Substitutions in a nanobody against a Caulobacter GAF domain protein

The target was a GAF domain-containing protein from Caulobacter.

Target sequence: MFIAQIYPARDVARVAALRRLEILDTPPTVEFDQIAWSAKTLFETSAAFVSFVDEDRQWFKARAGADMVETDRSASFCSHCIAYRNPLWIEDARDDPRVFDNPFVTGAPFIRFYAGAPIRDVDGWLLGTVCVIDTQPRAHDLRLETGLIALAGMASALLGG

Starting nanobody, numbered sequentially along the chain: QVQLVESGGGLAKPGGSLRLSCVATGTSISIYDLGWYRQAPGKDRELVAEIETDGTKPYADSVKGRFTISRDDAKNAVYLQMSDLKSEDTAVYYCNIERPPGGGPYGRLIDYWGQGTRVTVSS

Predicted starting complex, target first:
Amino acid sequence: MFIAQIYPARDVARVAALRRLEILDTPPTVEFDQIAWSAKTLFETSAAFVSFVDEDRQWFKARAGADMVETDRSASFCSHCIAYRNPLWIEDARDDPRVFDNPFVTGAPFIRFYAGAPIRDVDGWLLGTVCVIDTQPRAHDLRLETGLIALAGMASALLGG
Amino acid sequence: QVQLVESGGGLAKPGGSLRLSCVATGTSISIYDLGWYRQAPGKDRELVAEIETDGTKPYADSVKGRFTISRDDAKNAVYLQMSDLKSEDTAVYYCNIERPPGGGPYGRLIDYWGQGTRVTVSS
Repeated sequence: MFIAQIYPARDVARVAALRRLEILDTPPTVEFDQIAWSAKTLFETSAAFVSFVDEDRQWFKARAGADMVETDRSASFCSHCIAYRNPLWIEDARDDPRVFDNPFVTGAPFIRFYAGAPIRDVDGWLLGTVCVIDTQPRAHDLRLETGLIALAGMASALLGG
Repeated sequence: QVQLVESGGGLAKPGGSLRLSCVATGTSISIYDLGWYRQAPGKDRELVAEIETDGTKPYADSVKGRFTISRDDAKNAVYLQMSDLKSEDTAVYYCNIERPPGGGPYGRLIDYWGQGTRVTVSS
């Protein structure tokens, strides 16, 4: 399985920045939930999330259309987005060498489509994503990608307070 | 072949200033994210500052407000202006350039490192 590559010393600093926010394992909030539901509605997908990538896990601050609270970081699609440092669009996960053997592709929920846009703190650290997933492939759509980037900007602004 | 050469290290007193330079040959830095890292004896290498291609500049907490990273693509160089130096800034400083994995199916991290320049801060 391909593991998203971030230089270790950079990732230590990034995780420290995430943990200083004290956002991990906090209760849901209306503001982040509205971002996740807006992403789901915009894309008309089965699920959307506000995801933060910790040292060993991905943790969901907000979930629309799903009940999952966290996953192993090694199975996180969002880990590839933060390593890429740009919006990530995977039209069909089965055709992507980063994720084709991911347990969420080969087993439930059988992810096919993923799109994610990075969340940054005020200092520029890439902490997570606003993302959507679906079980049907989706061709790249610049208008939808632009909307996802805007939602990630709103999530980033909430971290600044 | 890509080479990075750091310079500008040396001895400084607490409260003093130094400017580190890193000049790249064999590639253009314009397509890379640029960084400065440091390693003190017996410690792991740590990120000091980064300047990304979009201009975003993350800094380590320990240097925020005291150090400034900058780039000059025409001179193929990255700089670290260090001010208000402290004894804990003593380390070998390494410049790094890297390109994150591309969006295609075979993307991988590409990075290059310099040899390092030593900074010593002592009274």

All structures and binding effects here are predictions from evaluating modelled interfaces, not measurements.

The first candidate made P101I and G104Y in the nanobody's CDR3. The starting design could not be placed reliably on the target, so its residues had no assignable contacts. Predicted affinity decreased. The candidate also lacked a dependable pose, leaving no contacts to explain the loss.

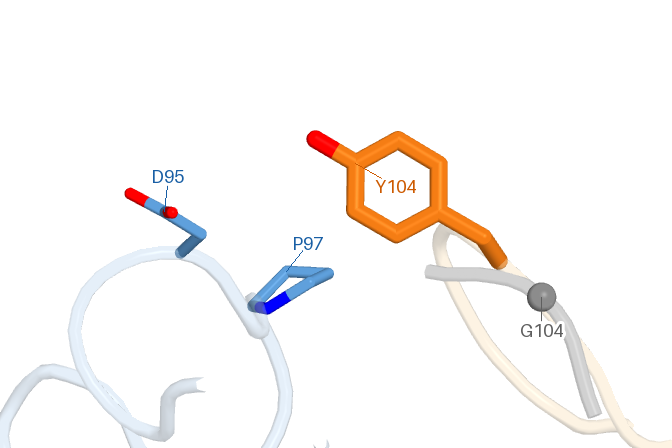
G104Y near target D95 and P97, with the old side chain gray, the new one orange and target residues blue. These views use one predicted model apiece and draw its polar contacts as dashes; the text goes by what most predictions agree on, which may be fewer bonds.

The next candidate paired P101K with L109T, again at CDR3 positions without known partners. It was predicted to bind more weakly than the start. Adding a charge and a hydroxyl to the loop left its placement uncertain.

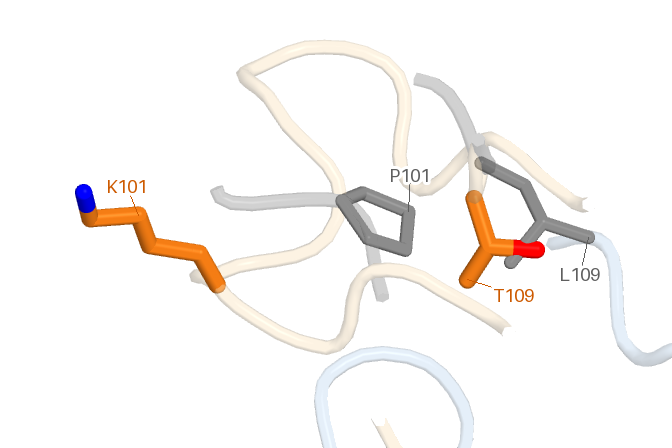
P101K and L109T, with the old binder laid onto the new pose and no target residue close enough to draw.

P100K and P101W replaced adjacent CDR3 prolines, neither with a defined contact. Predicted affinity fell, and no clear pose emerged. Proline restricts the backbone, so removing both may have loosened the loop.

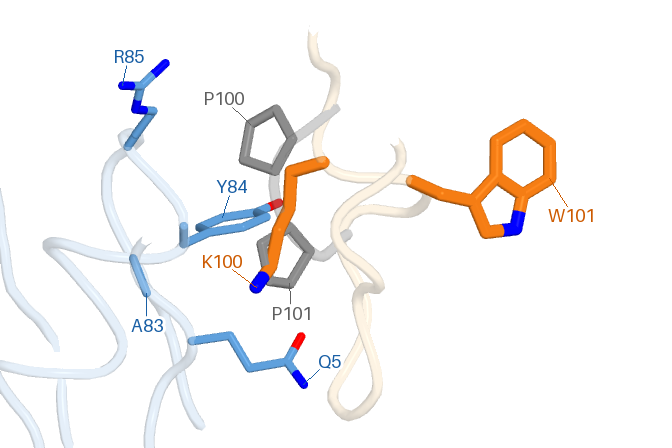
P100K and P101W with target Q5, A83, Y84 and R85.

Y59R in CDR2 came with N96D at the base of CDR3, where contacts were likewise unknown. Weaker binding was predicted. Without a settled pose, neither new charge could be singled out as the cause.

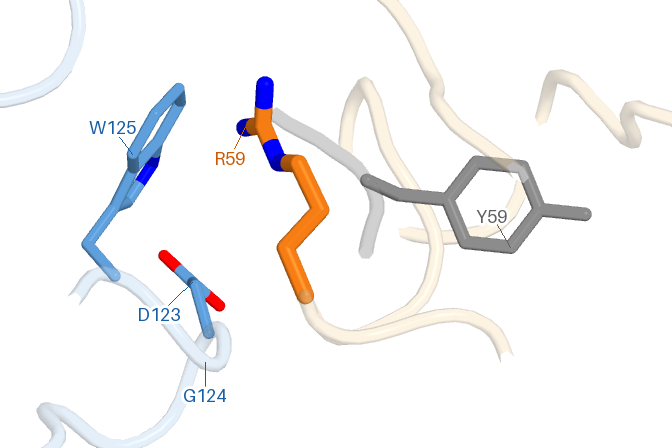
Y59R with target D123, G124 and W125, the old binder laid onto the new pose.

L109D alone exchanged a CDR3 leucine of unknown role for an acid. This candidate was predicted to bind more weakly. Its position on the target remained unresolved, so the reason was unclear.

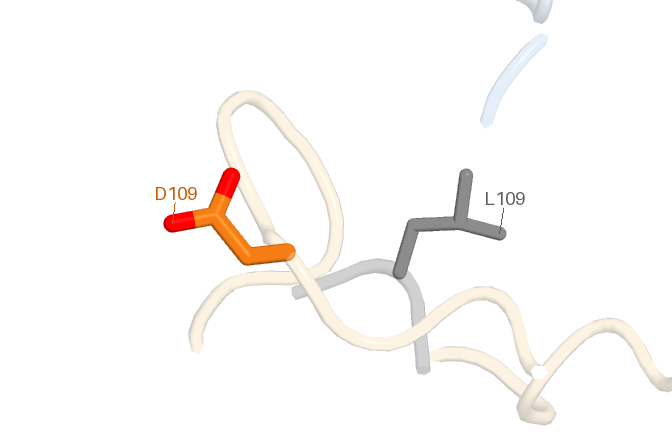
L109D, with the old binder laid onto the new pose and no target residue near enough to show.

Y59W enlarged a CDR2 aromatic residue while G107E added an acid to CDR3, both at sites with no established partner. Predicted affinity stayed about the same. The nanobody still had no well-defined placement.

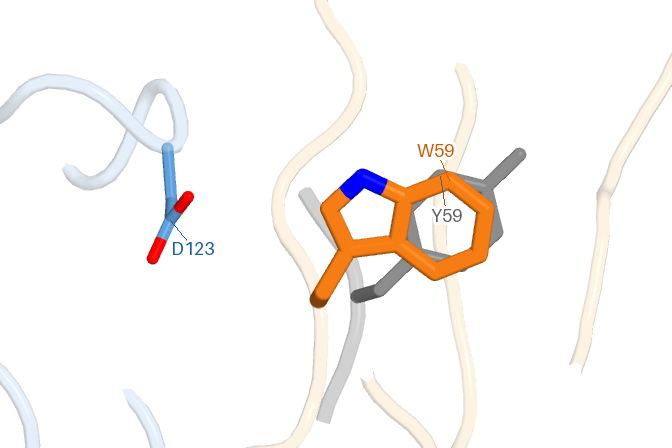
Y59W beside target D123.

E98Q and P105V removed a charge and a proline from CDR3, neither yet tied to any target residue. Predicted affinity decreased, with no trustworthy contacts to say why. The start remained the best design so far.

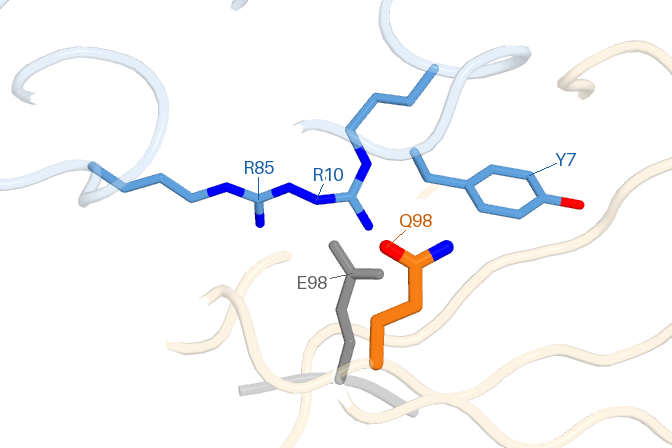
E98Q with target Y7, R10 and R85.

P100Y and Y106G put a tyrosine at one unplaced CDR3 position and removed one from another. The candidate was predicted to bind far more tightly and became the best design so far. It had a defined pose, in which Y100 lay against target A83 and Y84 and hydrogen-bonded to the backbone of target Q5, while G106 only grazed target P97. Tyrosine plausibly suited position 100 because its ring can cover a nonpolar surface while its hydroxyl reaches a polar partner. Losing the bulk at 106 may also have helped, as the substitutions were not tested separately.

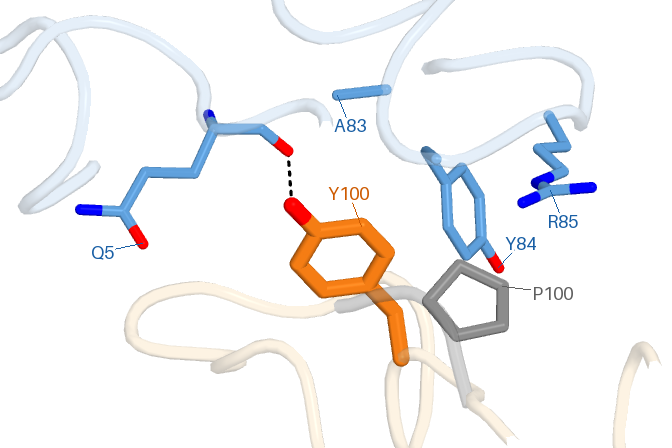
P100Y with target Q5, A83, Y84 and R85.

On this new background, G104I replaced a CDR3 glycine that just brushed target R98. Predicted affinity was essentially unchanged, and the glycine was kept. I104 made no lasting contact with the target, so its extra nonpolar surface apparently went unused.

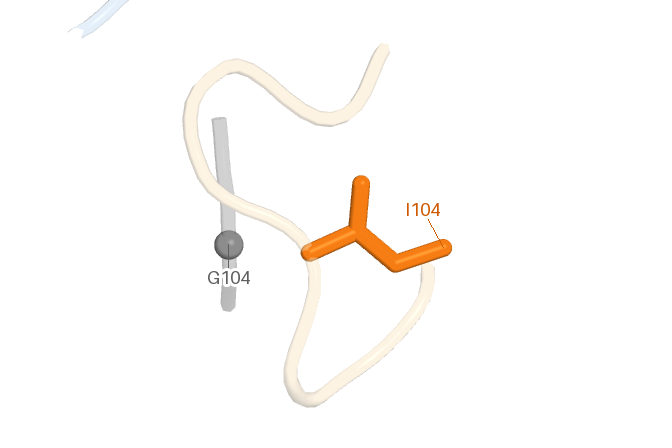
G104I, with no target residue close enough to draw.

Y100P and P105R changed the tyrosine bound to target Q5, A83 and Y84 and a proline resting on target D96 and P97. Predicted affinity dropped sharply, and the pose became uncertain again. Proline could supply neither the aromatic ring nor the hydrogen bond of Y100. Arginine at 105 may have added to the loss by altering the loop's shape.

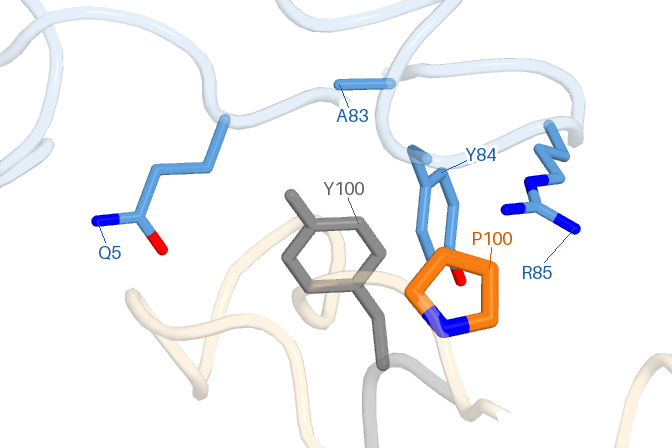
Y100P with target Q5, A83, Y84 and R85.

In CDR2, E52T was combined with T56I. E52 had formed salt bridges with target R85 and R120, and T56 had sat against target G124. The candidate was predicted to bind much more weakly and had no reliable pose. Threonine is short and neutral, so the lost pairing with the arginines was a likely cause, although this candidate alone could not show that.

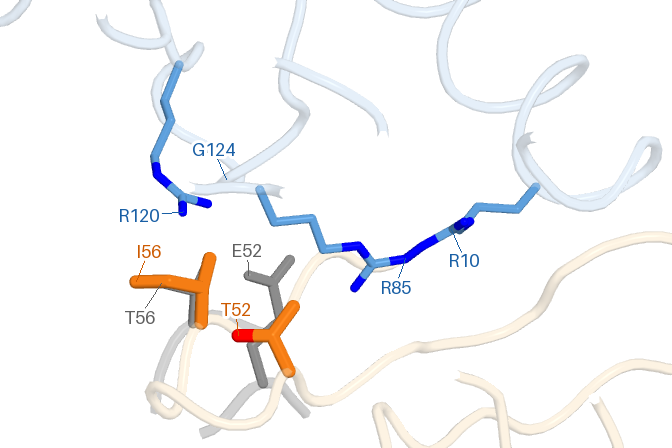
E52T and T56I with target R10, R85, R120 and G124.

E52T was then paired with G106Y, changing the same bridging glutamate and the glycine at the edge of target P97. Predicted affinity again decreased greatly. T52 made only marginal contact with target R85, and Y106 settled on target D96 and P97. Elsewhere, nanobody D54 and E98 gained salt bridges to target R120 and R10 respectively, and nanobody P58 met target G124. However, Y100 lost its packing on target A83, and P105 came away from target P97. The new contacts apparently could not offset the missing glutamate, the disturbed CDR3, or both.

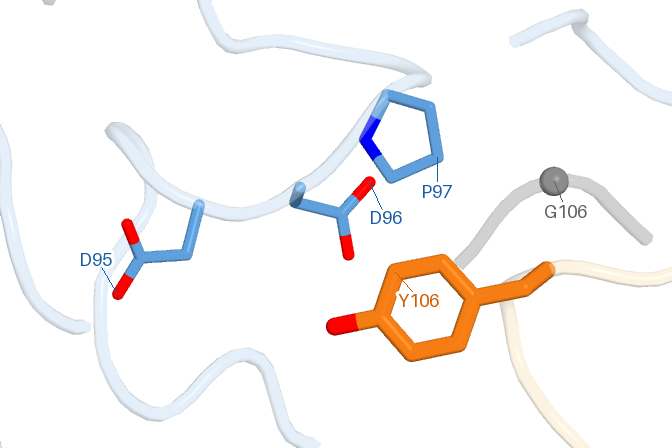
G106Y with target D95, D96 and P97.

E50Q and E52L neutralized two CDR2 acids. E50 had packed against target R10 and formed salt bridges with R10 and R85, while E52 had bridged target R85 and R120. Far weaker binding was predicted, and no dependable pose remained. Glutamine keeps roughly the shape of glutamate without its charge, and leucine is nonpolar, so the target's arginine cluster was probably left short of partners.

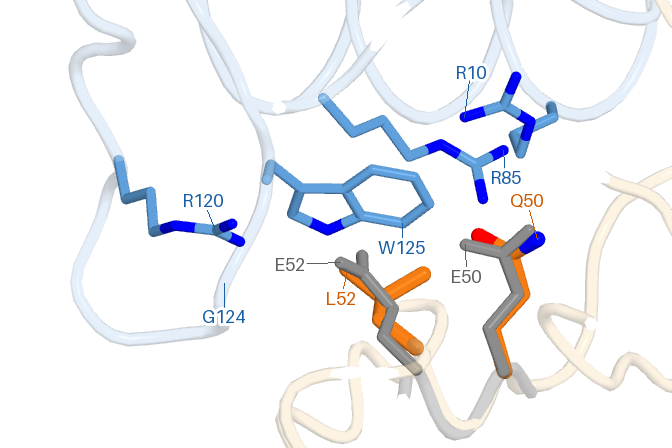
E50Q and E52L with target R10, R85, R120, G124 and W125.

T56D and E98Q added an acid to CDR2 and took one from CDR3. T56 had touched target G124, and E98 had formed a salt bridge with target R85. Predicted affinity fell steeply, and the placement became unclear. The lost bridge could explain this, as could a charge at a site better suited to nonpolar packing. An acid in one place evidently did not stand in for an acid in another.

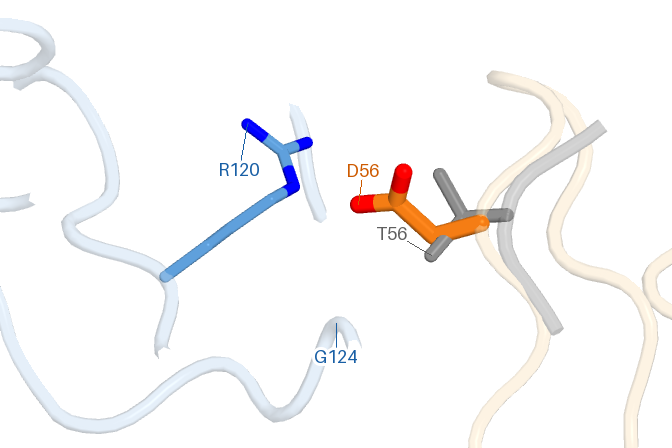
T56D with target R120 and G124.

T56I was next made alone, at the threonine lying against target G124. The candidate was predicted to bind more tightly and became the best design so far. I56 kept that contact and also packed against target R120, while nanobody E98 gained a salt bridge to target R10. Isoleucine is branched like threonine but larger and nonpolar, which probably suited the hydrocarbon stem of the arginine. This also pointed to E52T as the damaging substitution in their earlier pairing.

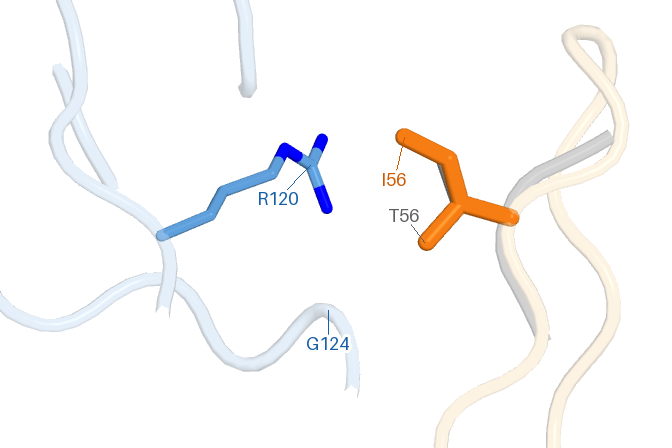
T56I with target R120 and G124.

With I56 carried forward, D33K reversed the charge of a CDR1 aspartate that packed against target R85 and formed a salt bridge with it. Predicted affinity decreased drastically, and the nanobody no longer had a clear pose. The lysine probably both removed an attraction and brought a repelling charge up to the arginine.

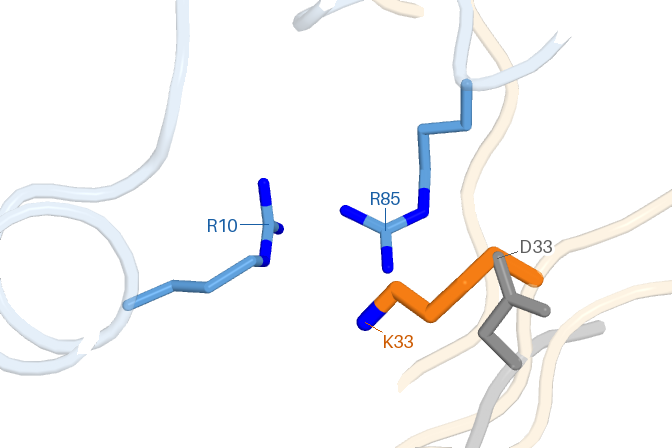
D33K with target R10 and R85.

G102P and G106L replaced CDR3 glycines that had only skimmed target Y84 and P97, respectively. Predicted affinity increased, making this the best design so far. L106 packed on target P97, whereas P102 had no persistent target contact. The hydrogen bond from Y100 to the backbone of target Q5, which had not held steadily in the preceding best design, returned. Leucine may have supplied a nonpolar contact with less bulk than tyrosine, and proline may have stiffened the loop, but their contributions could not be separated.

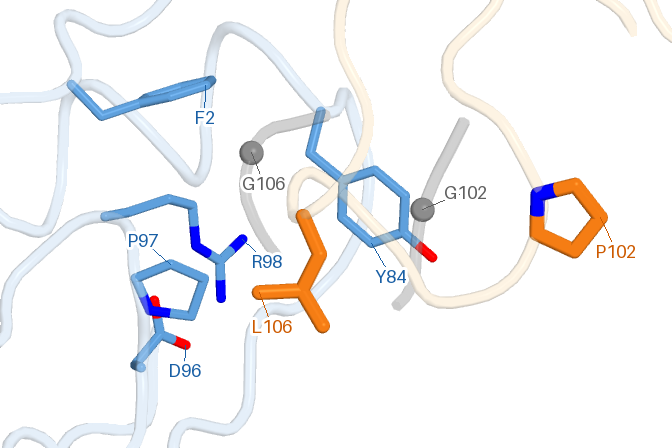
G102P and G106L with target F2, Y84, D96, P97 and R98.

D33S put a small neutral residue in place of the CDR1 aspartate paired with target R85. The candidate was predicted to bind more weakly and was not kept. S33 still hydrogen-bonded to R85, and nanobody P58 gained contact with target G124, but the salt bridge was gone. The loss was milder than with lysine, suggesting that this site preferred a negative charge, partly tolerated a neutral hydroxyl and rejected a positive charge.

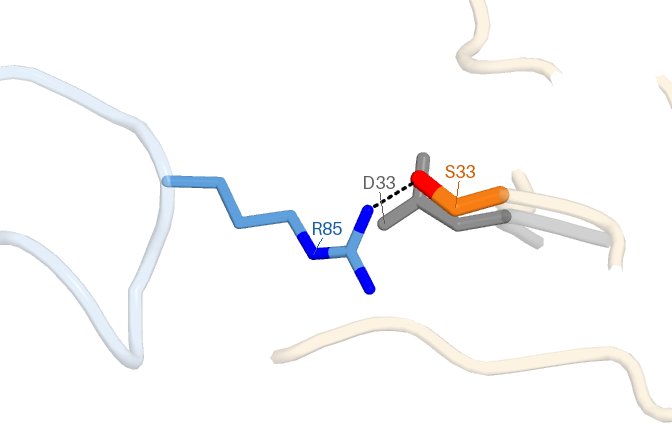
D33S with target R85.

The best design overall carried T56I, P100Y, G102P and Y106L relative to the start. It was predicted to bind far more tightly than the start, with moderate confidence in its modelled interface.

Final sequence: QVQLVESGGGLAKPGGSLRLSCVATGTSISIYDLGWYRQAPGKDRELVAEIETDGIKPYADSVKGRFTISRDDAKNAVYLQMSDLKSEDTAVYYCNIERYPPGGPLGRLIDYWGQGTRVTVSS

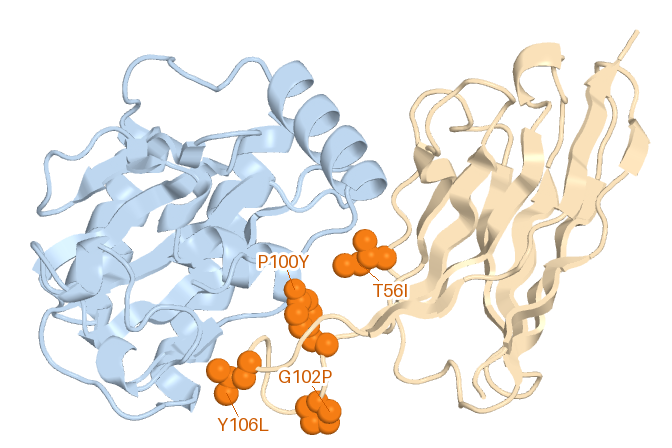
The final complex, with the target pale blue, the nanobody pale orange and side chains that differ from the start shown as orange spheres.

For this target, the predictions favored acidic residues facing its arginines. Nanobody D33, E50, E52 and E98 converged on target R85, with E50 and E98 also reaching target R10, and E52 reaching target R120. Around that core, they favored tyrosine at 100 against target Q5, A83 and Y84, and a nonpolar isoleucine at 56 against target R120 and G124. In CDR3, P105 finally rested on target Y84 and R98, and leucine at 106, favored together with proline at 102, covered target P97.

Other modelled contacts were never varied. Nanobody Y37 and W113 packed on target Y7, and L47 and P58 on target W125, while D61 and K64 formed salt bridges with target R20 and D123, respectively.

The predictions argued against neutralizing the central acids, and especially against a positive charge at 33. Proline at 100, arginine at 105, aspartate at 56 and tyrosine at 106 also called for caution, although each was judged only alongside another change. Extra nonpolar bulk at 104 brought no predicted benefit.